# An antibody Fv against a Serratia helix-turn-helix protein

The target was a helix-turn-helix domain-containing protein from Serratia, and the sequence used may represent only one domain of it.

Target sequence: MNTFRCCINQLAKERGITIKQIAQRIGVSRSTAVRMMNSDALSQSGRQMFAIAVGVTLKDINEICRMIDEMEGDFKKGDNHGH

The binder was an antibody Fv, made of heavy-chain (HC) and light-chain (LC) variable domains.

Starting design: VH: QVQLQQSGAELVKPGASVKLSCKASGYTYTYFWFYWVKQRPGQGLEWIGEIFLGSETTNFNEKFKSKATLTVDKSSSTAYMQLSSLTSEDSAVYYCTRLRKDGYWGQGTLVTVSA VL: DIQMTQSPASLSVSVGETVTITCRASENIDDGVAWYQQKQGKSPQLLVYAADNLADGVPSRFSGSGSGTQYSLKINSLQSEDFGSYYCQHYGPTSSTFGGGTKLEIK

The predicted pose of the binder on its target:
Amino acid sequence: MNTFRCCINQLAKERGITIKQIAQRIGVSRSTAVRMMNSDALSQSGRQMFAIAVGVTLKDINEICRMIDEMEGDFKKGDNHGH
Amino acid sequence: QVQLQQSGAELVKPGASVKLSCKASGYTYTYFWFYWVKQRPGQGLEWIGEIFLGSETTNFNEKFKSKATLTVDKSSSTAYMQLSSLTSEDSAVYYCTRLRKDGYWGQGTLVTVSA
Amino acid sequence: DIQMTQSPASLSVSVGETVTITCRASENIDDGVAWYQQKQGKSPQLLVYAADNLADGVPSRFSGSGSGTQYSLKINSLQSEDFGSYYCQHYGPTSSTFGGGTKLEIK
């Protein structure tokens, strides 16, 4: 699962919302929202649409994605999973 | 085990301010919202506002916008709510919560405003 | 500002009965509704989110439904531990509003 999709899935969990609701807020079908979330090429304006739909800033999205990538990097270095 | 631990009860005089805290534990690395809710004795729930731990973006119920100030300390995963210019109408239990799919709530902090 | 009108304000019912509590929003809220149970002296607990999604650990006798401006919480085969207060909540990206609550008393 790509980093952006992981980020949106976690924010949706924290907001108590579904991907269907995110799609409604963006103004696209659920299947279109899933394709956008899975895209390696989603534009910054596309990312912003999701940020607004969840109620965060684009800066928040970028910071969370960096955190997710850092956690995966630490895991690949053989760090124990208990911190 | 995610937990929200709130600060202890407060007895304060009218016109004073009070600062309540809510510490999130059981997470190692997560961005989330703290929601604040008021409940007067024998009354329903009122949403005060929210703060996002990441950007510290806040949103308020307009009724509380001049009453409450929300802040966070990211390093301790602790949210704060300061209530200003207290009156008897501010006597209530104040909850912090995370509107998650599993719905964690703090235990509440009783604030009593008395002359 | 979105208003949430919750009804009824109170109910007195017997164990085993089916209960329906409703909330009407002042405008379309696109399933941005949660339901909570609060027992006296306790913090609220989430029952339902996103109109019809059961929260973790909530018994299947609870269900949420609705769309647009009208939403309901249903409790099938009421148990003695279900008495208490129930609240609906609208939540959106930047705002939230609770309904007035329903006190459920068991005969």

The site on the target comprised a largely polar stretch from Gln10 to Arg25, including a loop at Gly16–Thr18, and a more hydrophobic stretch from Ile52 to Met71. Binder residues are marked HC or LC and numbered sequentially along each chain, not by an antibody scheme; unmarked residues belong to the target.

All structures were models, and all effects on binding were predicted by scoring them rather than measured. Each candidate was built from and compared with the reference, the best design up to that point.

## 1. HC Trp33→Leu

HC Trp33→Leu was predicted to bind far more weakly than the starting design, which remained the reference. In CDR-H1, the tryptophan had lain against target Leu11, Glu14, Arg15, Val54 and Val56, bridging both stretches of the site. With leucine, the complex could not be modelled reliably. A broad indole can cover hydrophobic groups and the aliphatic stems of charged residues at once, and leucine was probably too small to do so.

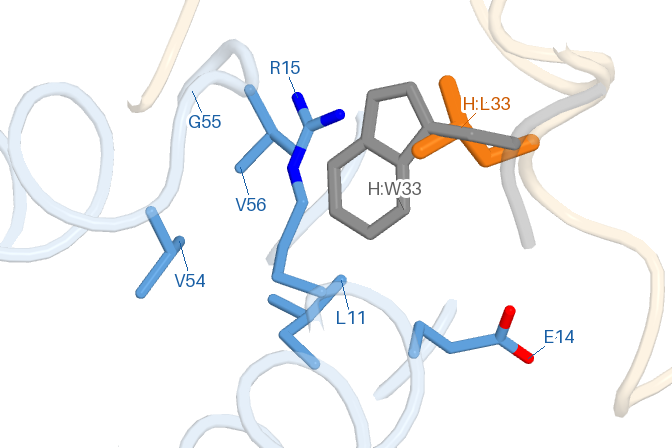
HC Trp33→Leu near target Leu11, Glu14, Arg15, Val54 and Val56, with the old side chain gray, the new one orange and target residues blue. Only one of the repeated predictions is pictured each time, with dashes for its possible hydrogen bonds; the text follows the consensus of the predictions, so the two can differ.

## 2. HC Tyr31→Thr

HC Tyr31→Thr was computed to be unfavorable and was dropped. This CDR-H1 tyrosine had rested on target Ile64 and Met67, whereas threonine reached only Ile64. HC Trp33 also lost touch with Val54. The short side chain apparently covered too little of this hydrophobic helix face.

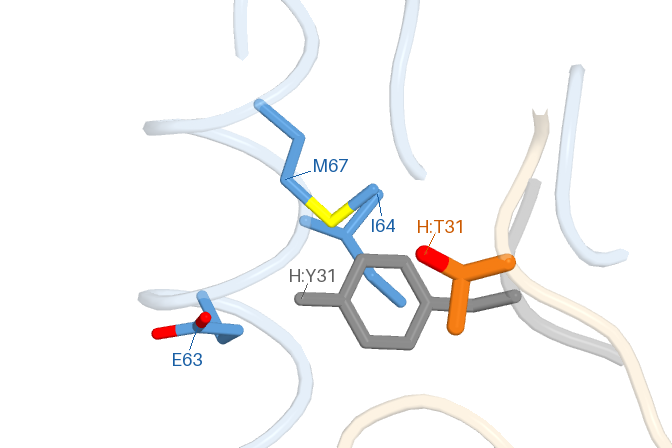
HC Tyr31→Thr beside target Glu63, Ile64 and Met67.

## 3. HC Phe32→Tyr / LC Tyr49→Phe

The pair HC Phe32→Tyr / LC Tyr49→Phe left predicted binding about the same, and the reference stood. The ring at HC 32 still lay against target Glu14, and the ring at framework position LC 49 against Gly16. One hydroxyl was added and another removed, suggesting that these contacts depended mainly on the rings.

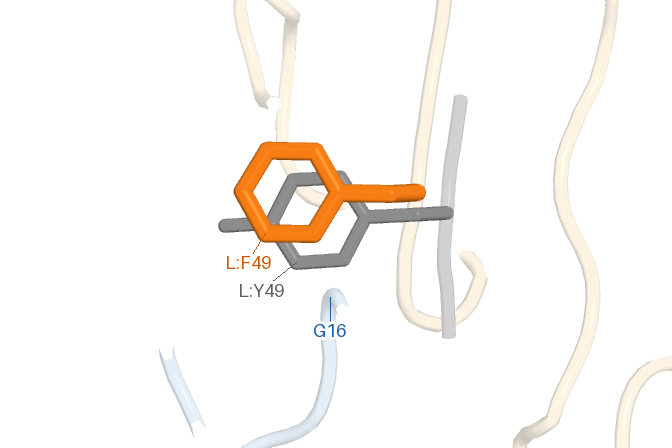
LC Tyr49→Phe beside target Gly16.

## 4. HC Tyr35→Trp / HC Glu50→Asp

HC Tyr35→Trp / HC Glu50→Asp was roughly neutral by the score and was not retained. Both original residues had engaged target Arg15, the CDR-H1 tyrosine by a hydrogen bond and the CDR-H2 glutamate by a salt bridge. Tryptophan leaned against the arginine instead, while the shorter aspartate scarcely reached it. The LC Gly92 backbone gained a hydrogen bond to Arg15, and HC Trp33 lost Val54. The new contacts may have offset the lost ones.

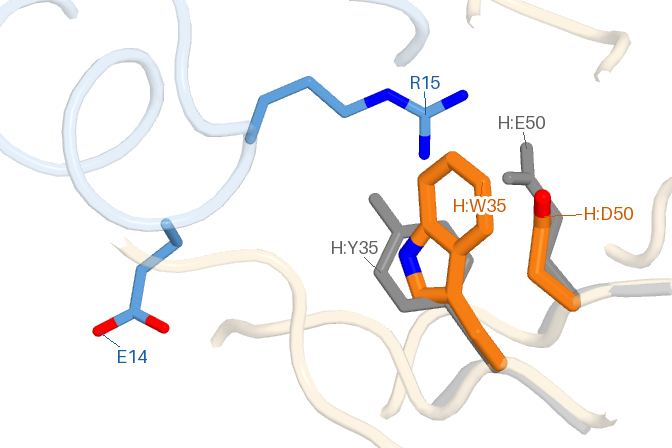
HC Tyr35→Trp / HC Glu50→Asp near target Glu14 and Arg15.

## 5. HC Phe32→Asp

HC Phe32→Asp was predicted to destabilize the complex severely and was discarded. The CDR-H1 phenylalanine had covered target Glu14; with aspartate, no dependable binding arrangement emerged. Removing the ring and placing a negative charge beside a glutamate could both have contributed.

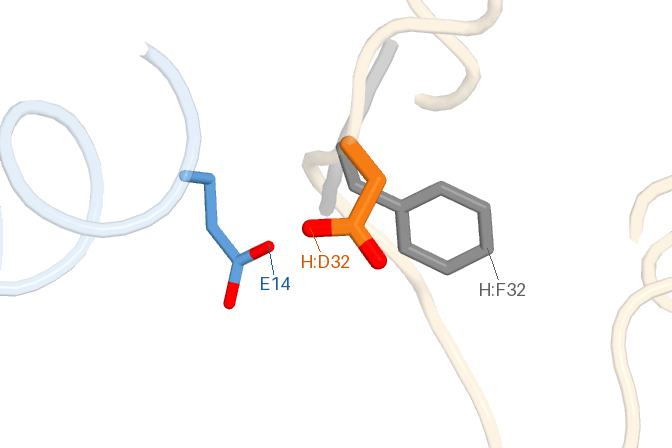
HC Phe32→Asp beside target Glu14.

## 6. HC Tyr29→Trp

With HC Tyr29→Trp, the Fv was predicted to bind better, and this candidate became the reference. The CDR-H1 tyrosine had only grazed target Met71, and the tryptophan only grazed Glu14. Such marginal contacts did not explain the gain.

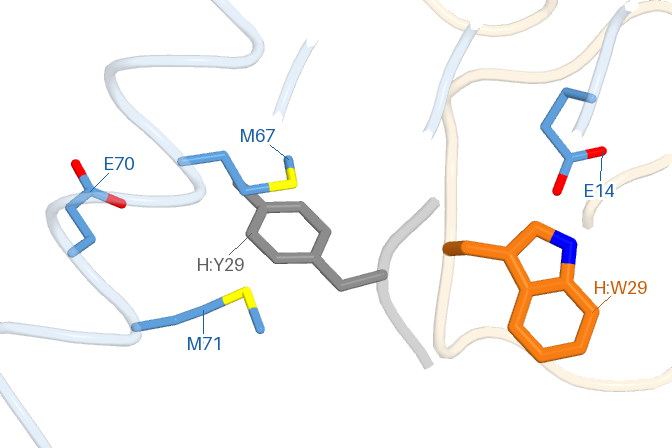
HC Tyr29→Trp near target Glu14, Met67 and Met71.

## 7. HC Arg100→Pro / LC Pro93→Val

Predicted binding was essentially unchanged by HC Arg100→Pro / LC Pro93→Val, so neither edit was kept. In CDR-H3, the arginine's salt bridge to target Glu14 gave way to proline contacts with Arg15 and Gly16. In CDR-L3, valine preserved the backbone hydrogen bond to Arg15 and added contact with Arg25. HC Lys101 came against Lys13, while LC Asp31 no longer rested on Gln21. The salt bridge thus seemed replaceable, at least with other contacts to compensate.

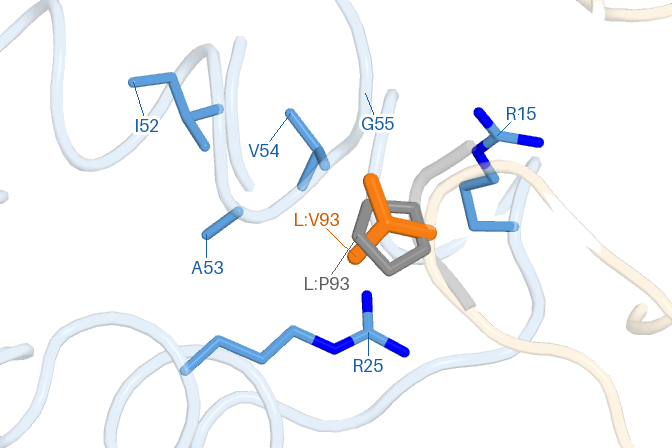
LC Pro93→Val near target Arg15, Arg25, Ala53 and Val54.

## 8. HC Tyr31→Met / HC Phe32→Lys

The candidate carrying HC Tyr31→Met / HC Phe32→Lys was inferior by the score and was set aside. Methionine kept target Ile64 and added Gln10 and Leu11, but gave up Met67. Lysine lay along Glu14, as phenylalanine had, without forming a salt bridge, and HC Trp29 gained contact with Met71. Replacing neighboring rings with flexible chains may have loosened CDR-H1, although neither edit could be blamed alone.

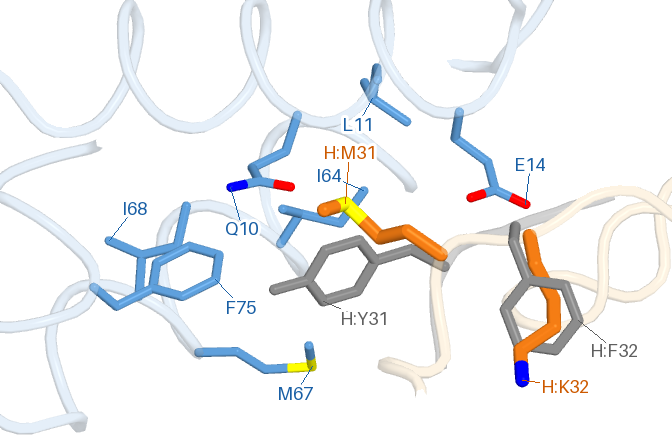
HC Tyr31→Met / HC Phe32→Lys near target Gln10, Leu11, Glu14, Ile64 and Met67.

## 9. HC Gly54→Leu / LC Pro93→Leu

HC Gly54→Leu / LC Pro93→Leu was predicted to bind more tightly, and both edits entered the reference. The CDR-H2 glycine had made no consistent contact, whereas leucine settled against target Asp60, Glu63 and Ile64. LC Leu93 kept the backbone hydrogen bond to Arg15 and extended to Arg25, Ala53 and Val54.

Meanwhile, HC Ser55 lost its hydrogen bond to Asp60, LC Asp31 stopped resting on Gln21, and LC Tyr91 parted from Ile17. The added nonpolar burial plausibly outweighed these losses, but the share of each leucine was unresolved.

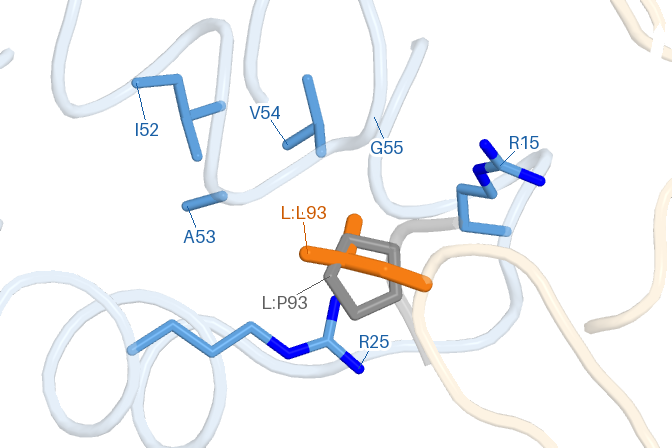
LC Pro93→Leu near target Arg15, Arg25, Ala53 and Val54.

## 10. HC Trp29→Tyr

The reversion HC Trp29→Tyr was computed to be favorable and gave the next reference. In the design carrying both leucines, the tryptophan had lain against target Gln10, Glu14, Ile64 and Ile68. Tyrosine instead formed hydrogen bonds to Gln10 and Glu14, which it had not made in the starting design. The leucines may have shifted the fit enough to bring its hydroxyl within reach of these polar partners, which would explain why the preference at this position reversed.

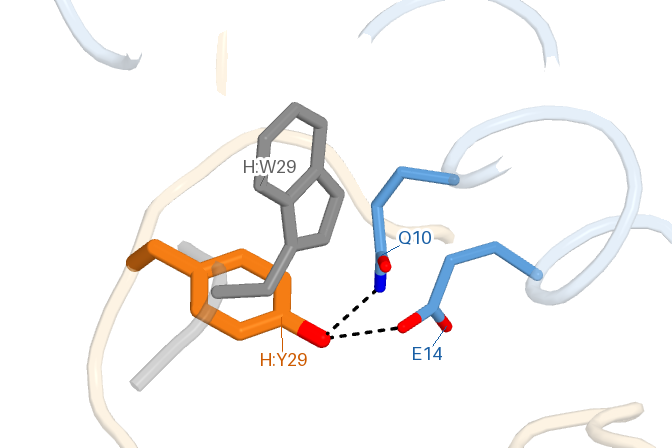
HC Trp29→Tyr near target Gln10 and Glu14, with the old binder laid onto the new pose.

## 11. HC Arg98→Pro / LC Asp30→Asn

HC Arg98→Pro / LC Asp30→Asn was predicted to bind much worse and was rejected. The CDR-H3 arginine had formed a salt bridge with target Glu14, which proline hardly contacted. In CDR-L1, the backbone hydrogen bond moved from Gln21 to Thr18, and the asparagine lay against Lys20 and Gln21.

HC Tyr29 exchanged its hydrogen bonds to Gln10 and Glu14 for contact with Met71, and HC Phe32 left Glu14, although HC Ser55 regained its bond to Asp60. The breakdown around Glu14 was a likely cause, but the edits were not tested separately.

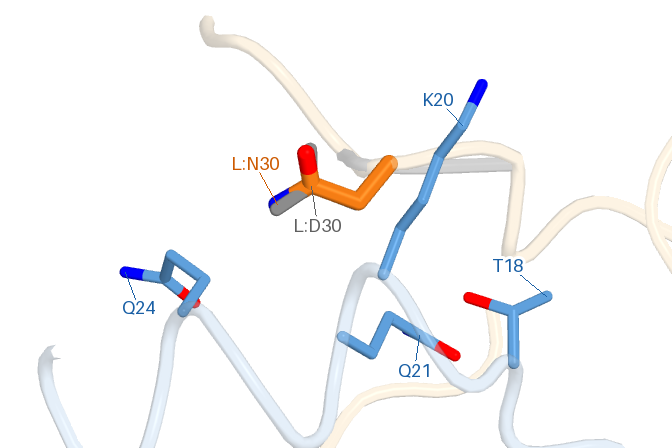
LC Asp30→Asn near target Thr18, Lys20 and Gln21, with the old binder laid onto the new pose.

## 12. LC Gly92→Asn

LC Gly92→Asn made little difference to the score, and the reference was kept. The CDR-L3 glycine had just brushed target Arg25, and asparagine found no lasting partner. Next door, LC Leu93 traded its backbone hydrogen bond to Arg15 for simple contact. The added side chain appeared to be tolerated without contributing.

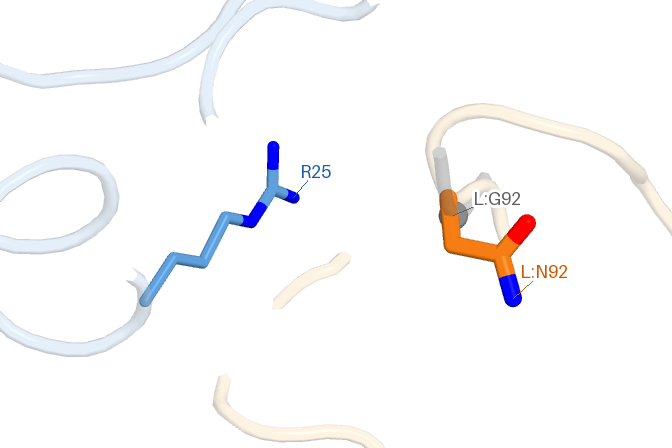
LC Gly92→Asn near target Arg25.

## 13. HC Trp33→Leu

Applied to the current reference, HC Trp33→Leu was again computed to be strongly unfavorable and was dropped. The indole had spanned target Leu11, Glu14, Arg15 and Val56, and without it no reliable complex was obtained. The leucines added elsewhere evidently could not make up for this central contact.

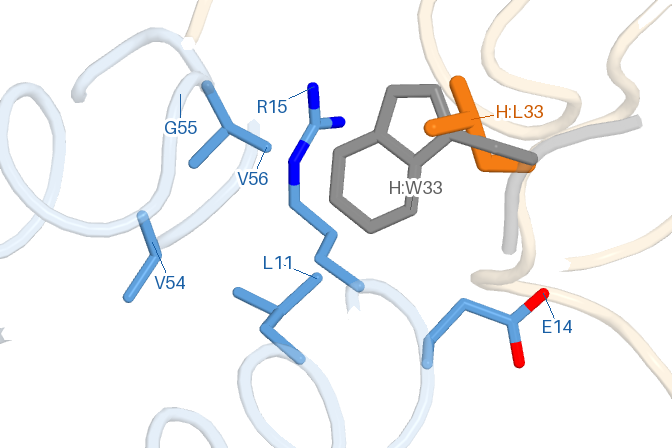
HC Trp33→Leu near target Leu11, Glu14, Arg15 and Val56.

## 14. HC Tyr31→Leu

For HC Tyr31→Leu, the prediction was much weaker binding, so tyrosine stayed. Leucine maintained the contacts with target Gln10 and Ile64 but missed Met67, as threonine and methionine had. HC Tyr29 also lost its hydrogen bonds to Gln10 and Glu14, and HC Phe32 its contact with Glu14. Hydrophobicity alone seemed insufficient: the ring probably both reached Met67 and helped position the rest of CDR-H1.

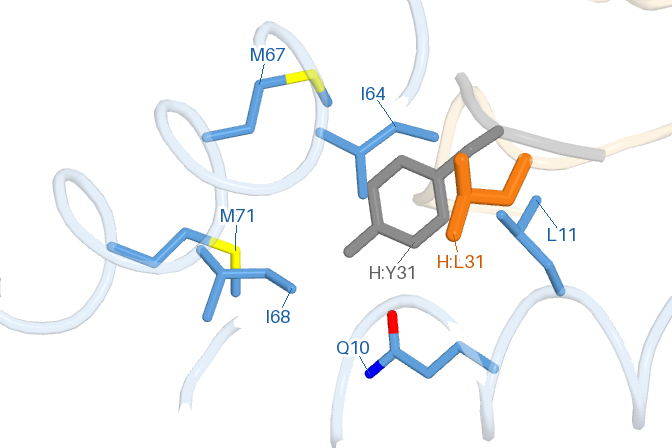
HC Tyr31→Leu near target Gln10, Ile64 and Met67.

## 15. HC Arg98→Tyr / LC Tyr91→Leu

HC Arg98→Tyr / LC Tyr91→Leu was far inferior by the score and was not adopted. Tyrosine at HC 98 made no stable contact in place of the salt bridge to target Glu14. In CDR-L3, LC Tyr91 had covered Gly16 and hydrogen-bonded to its backbone, whereas leucine merely skimmed Arg15 and Arg25.

HC Leu54 gained contact with Asp60, but HC Tyr29 lost its hydrogen bonds and HC Phe32 left Glu14. These losses echoed candidate 11, suggesting that HC Arg98 helped organize the region, although the LC edit could also have been costly.

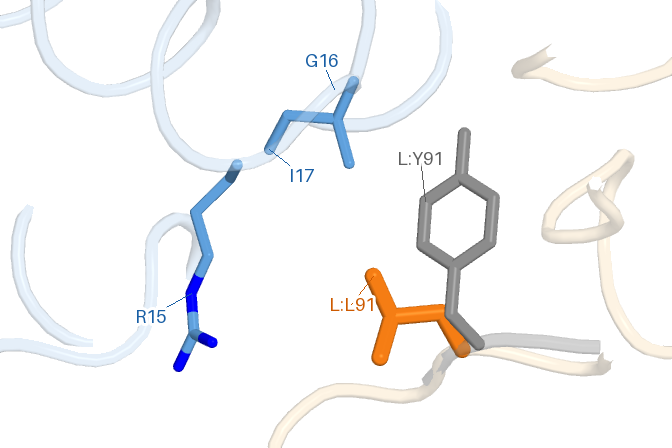
LC Tyr91→Leu near target Arg15, Gly16 and Ile17.

## The final design and what the target favors

Candidate 10 was the best overall and was predicted to bind far better than the start, with a confidently modelled interface. Because HC 29 had returned to tyrosine, its only net edits were HC Gly54→Leu / LC Pro93→Leu.

Final design: VH: QVQLQQSGAELVKPGASVKLSCKASGYTYTYFWFYWVKQRPGQGLEWIGEIFLLSETTNFNEKFKSKATLTVDKSSSTAYMQLSSLTSEDSAVYYCTRLRKDGYWGQGTLVTVSA VL: DIQMTQSPASLSVSVGETVTITCRASENIDDGVAWYQQKQGKSPQLLVYAADNLADGVPSRFSGSGSGTQYSLKINSLQSEDFGSYYCQHYGLTSSTFGGGTKLEIK

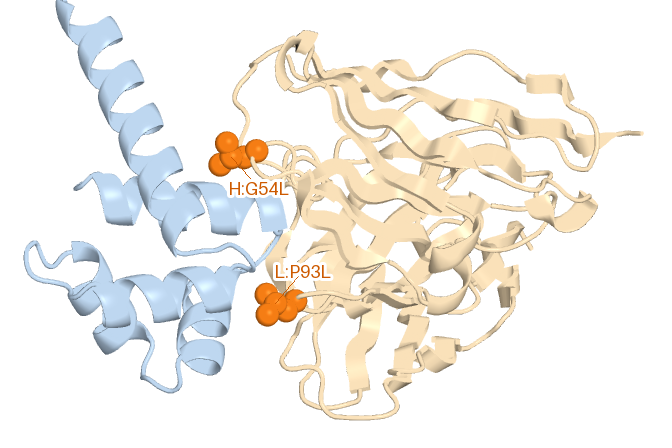
The whole final complex, with the target pale blue, the binder pale orange and the side chains that differ from the start as orange spheres.

The predictions favored an aromatic core: HC Trp33 across target Leu11, Glu14, Arg15 and Val56, HC Tyr31 on Ile64 and Met67, and a ring at HC 32 over Glu14. Around it, the best model placed a salt bridge from HC Arg98 to Glu14 and a hydrogen bond from LC Tyr91 to the Gly16 backbone, though neither was tested alone. Target Arg15 paired with HC Glu50 but appeared to accept other partners.

At the edges, the predictions favored leucines together at HC 54 and LC 93, reaching toward target Ile64 and Val54. With those present, tyrosine was preferred at HC 29, where it bonded to Gln10 and Glu14. The changes to avoid were smaller, nonaromatic side chains at HC 31 or HC 33, an acid at HC 32, and edits that dismantled the contacts around target Glu14.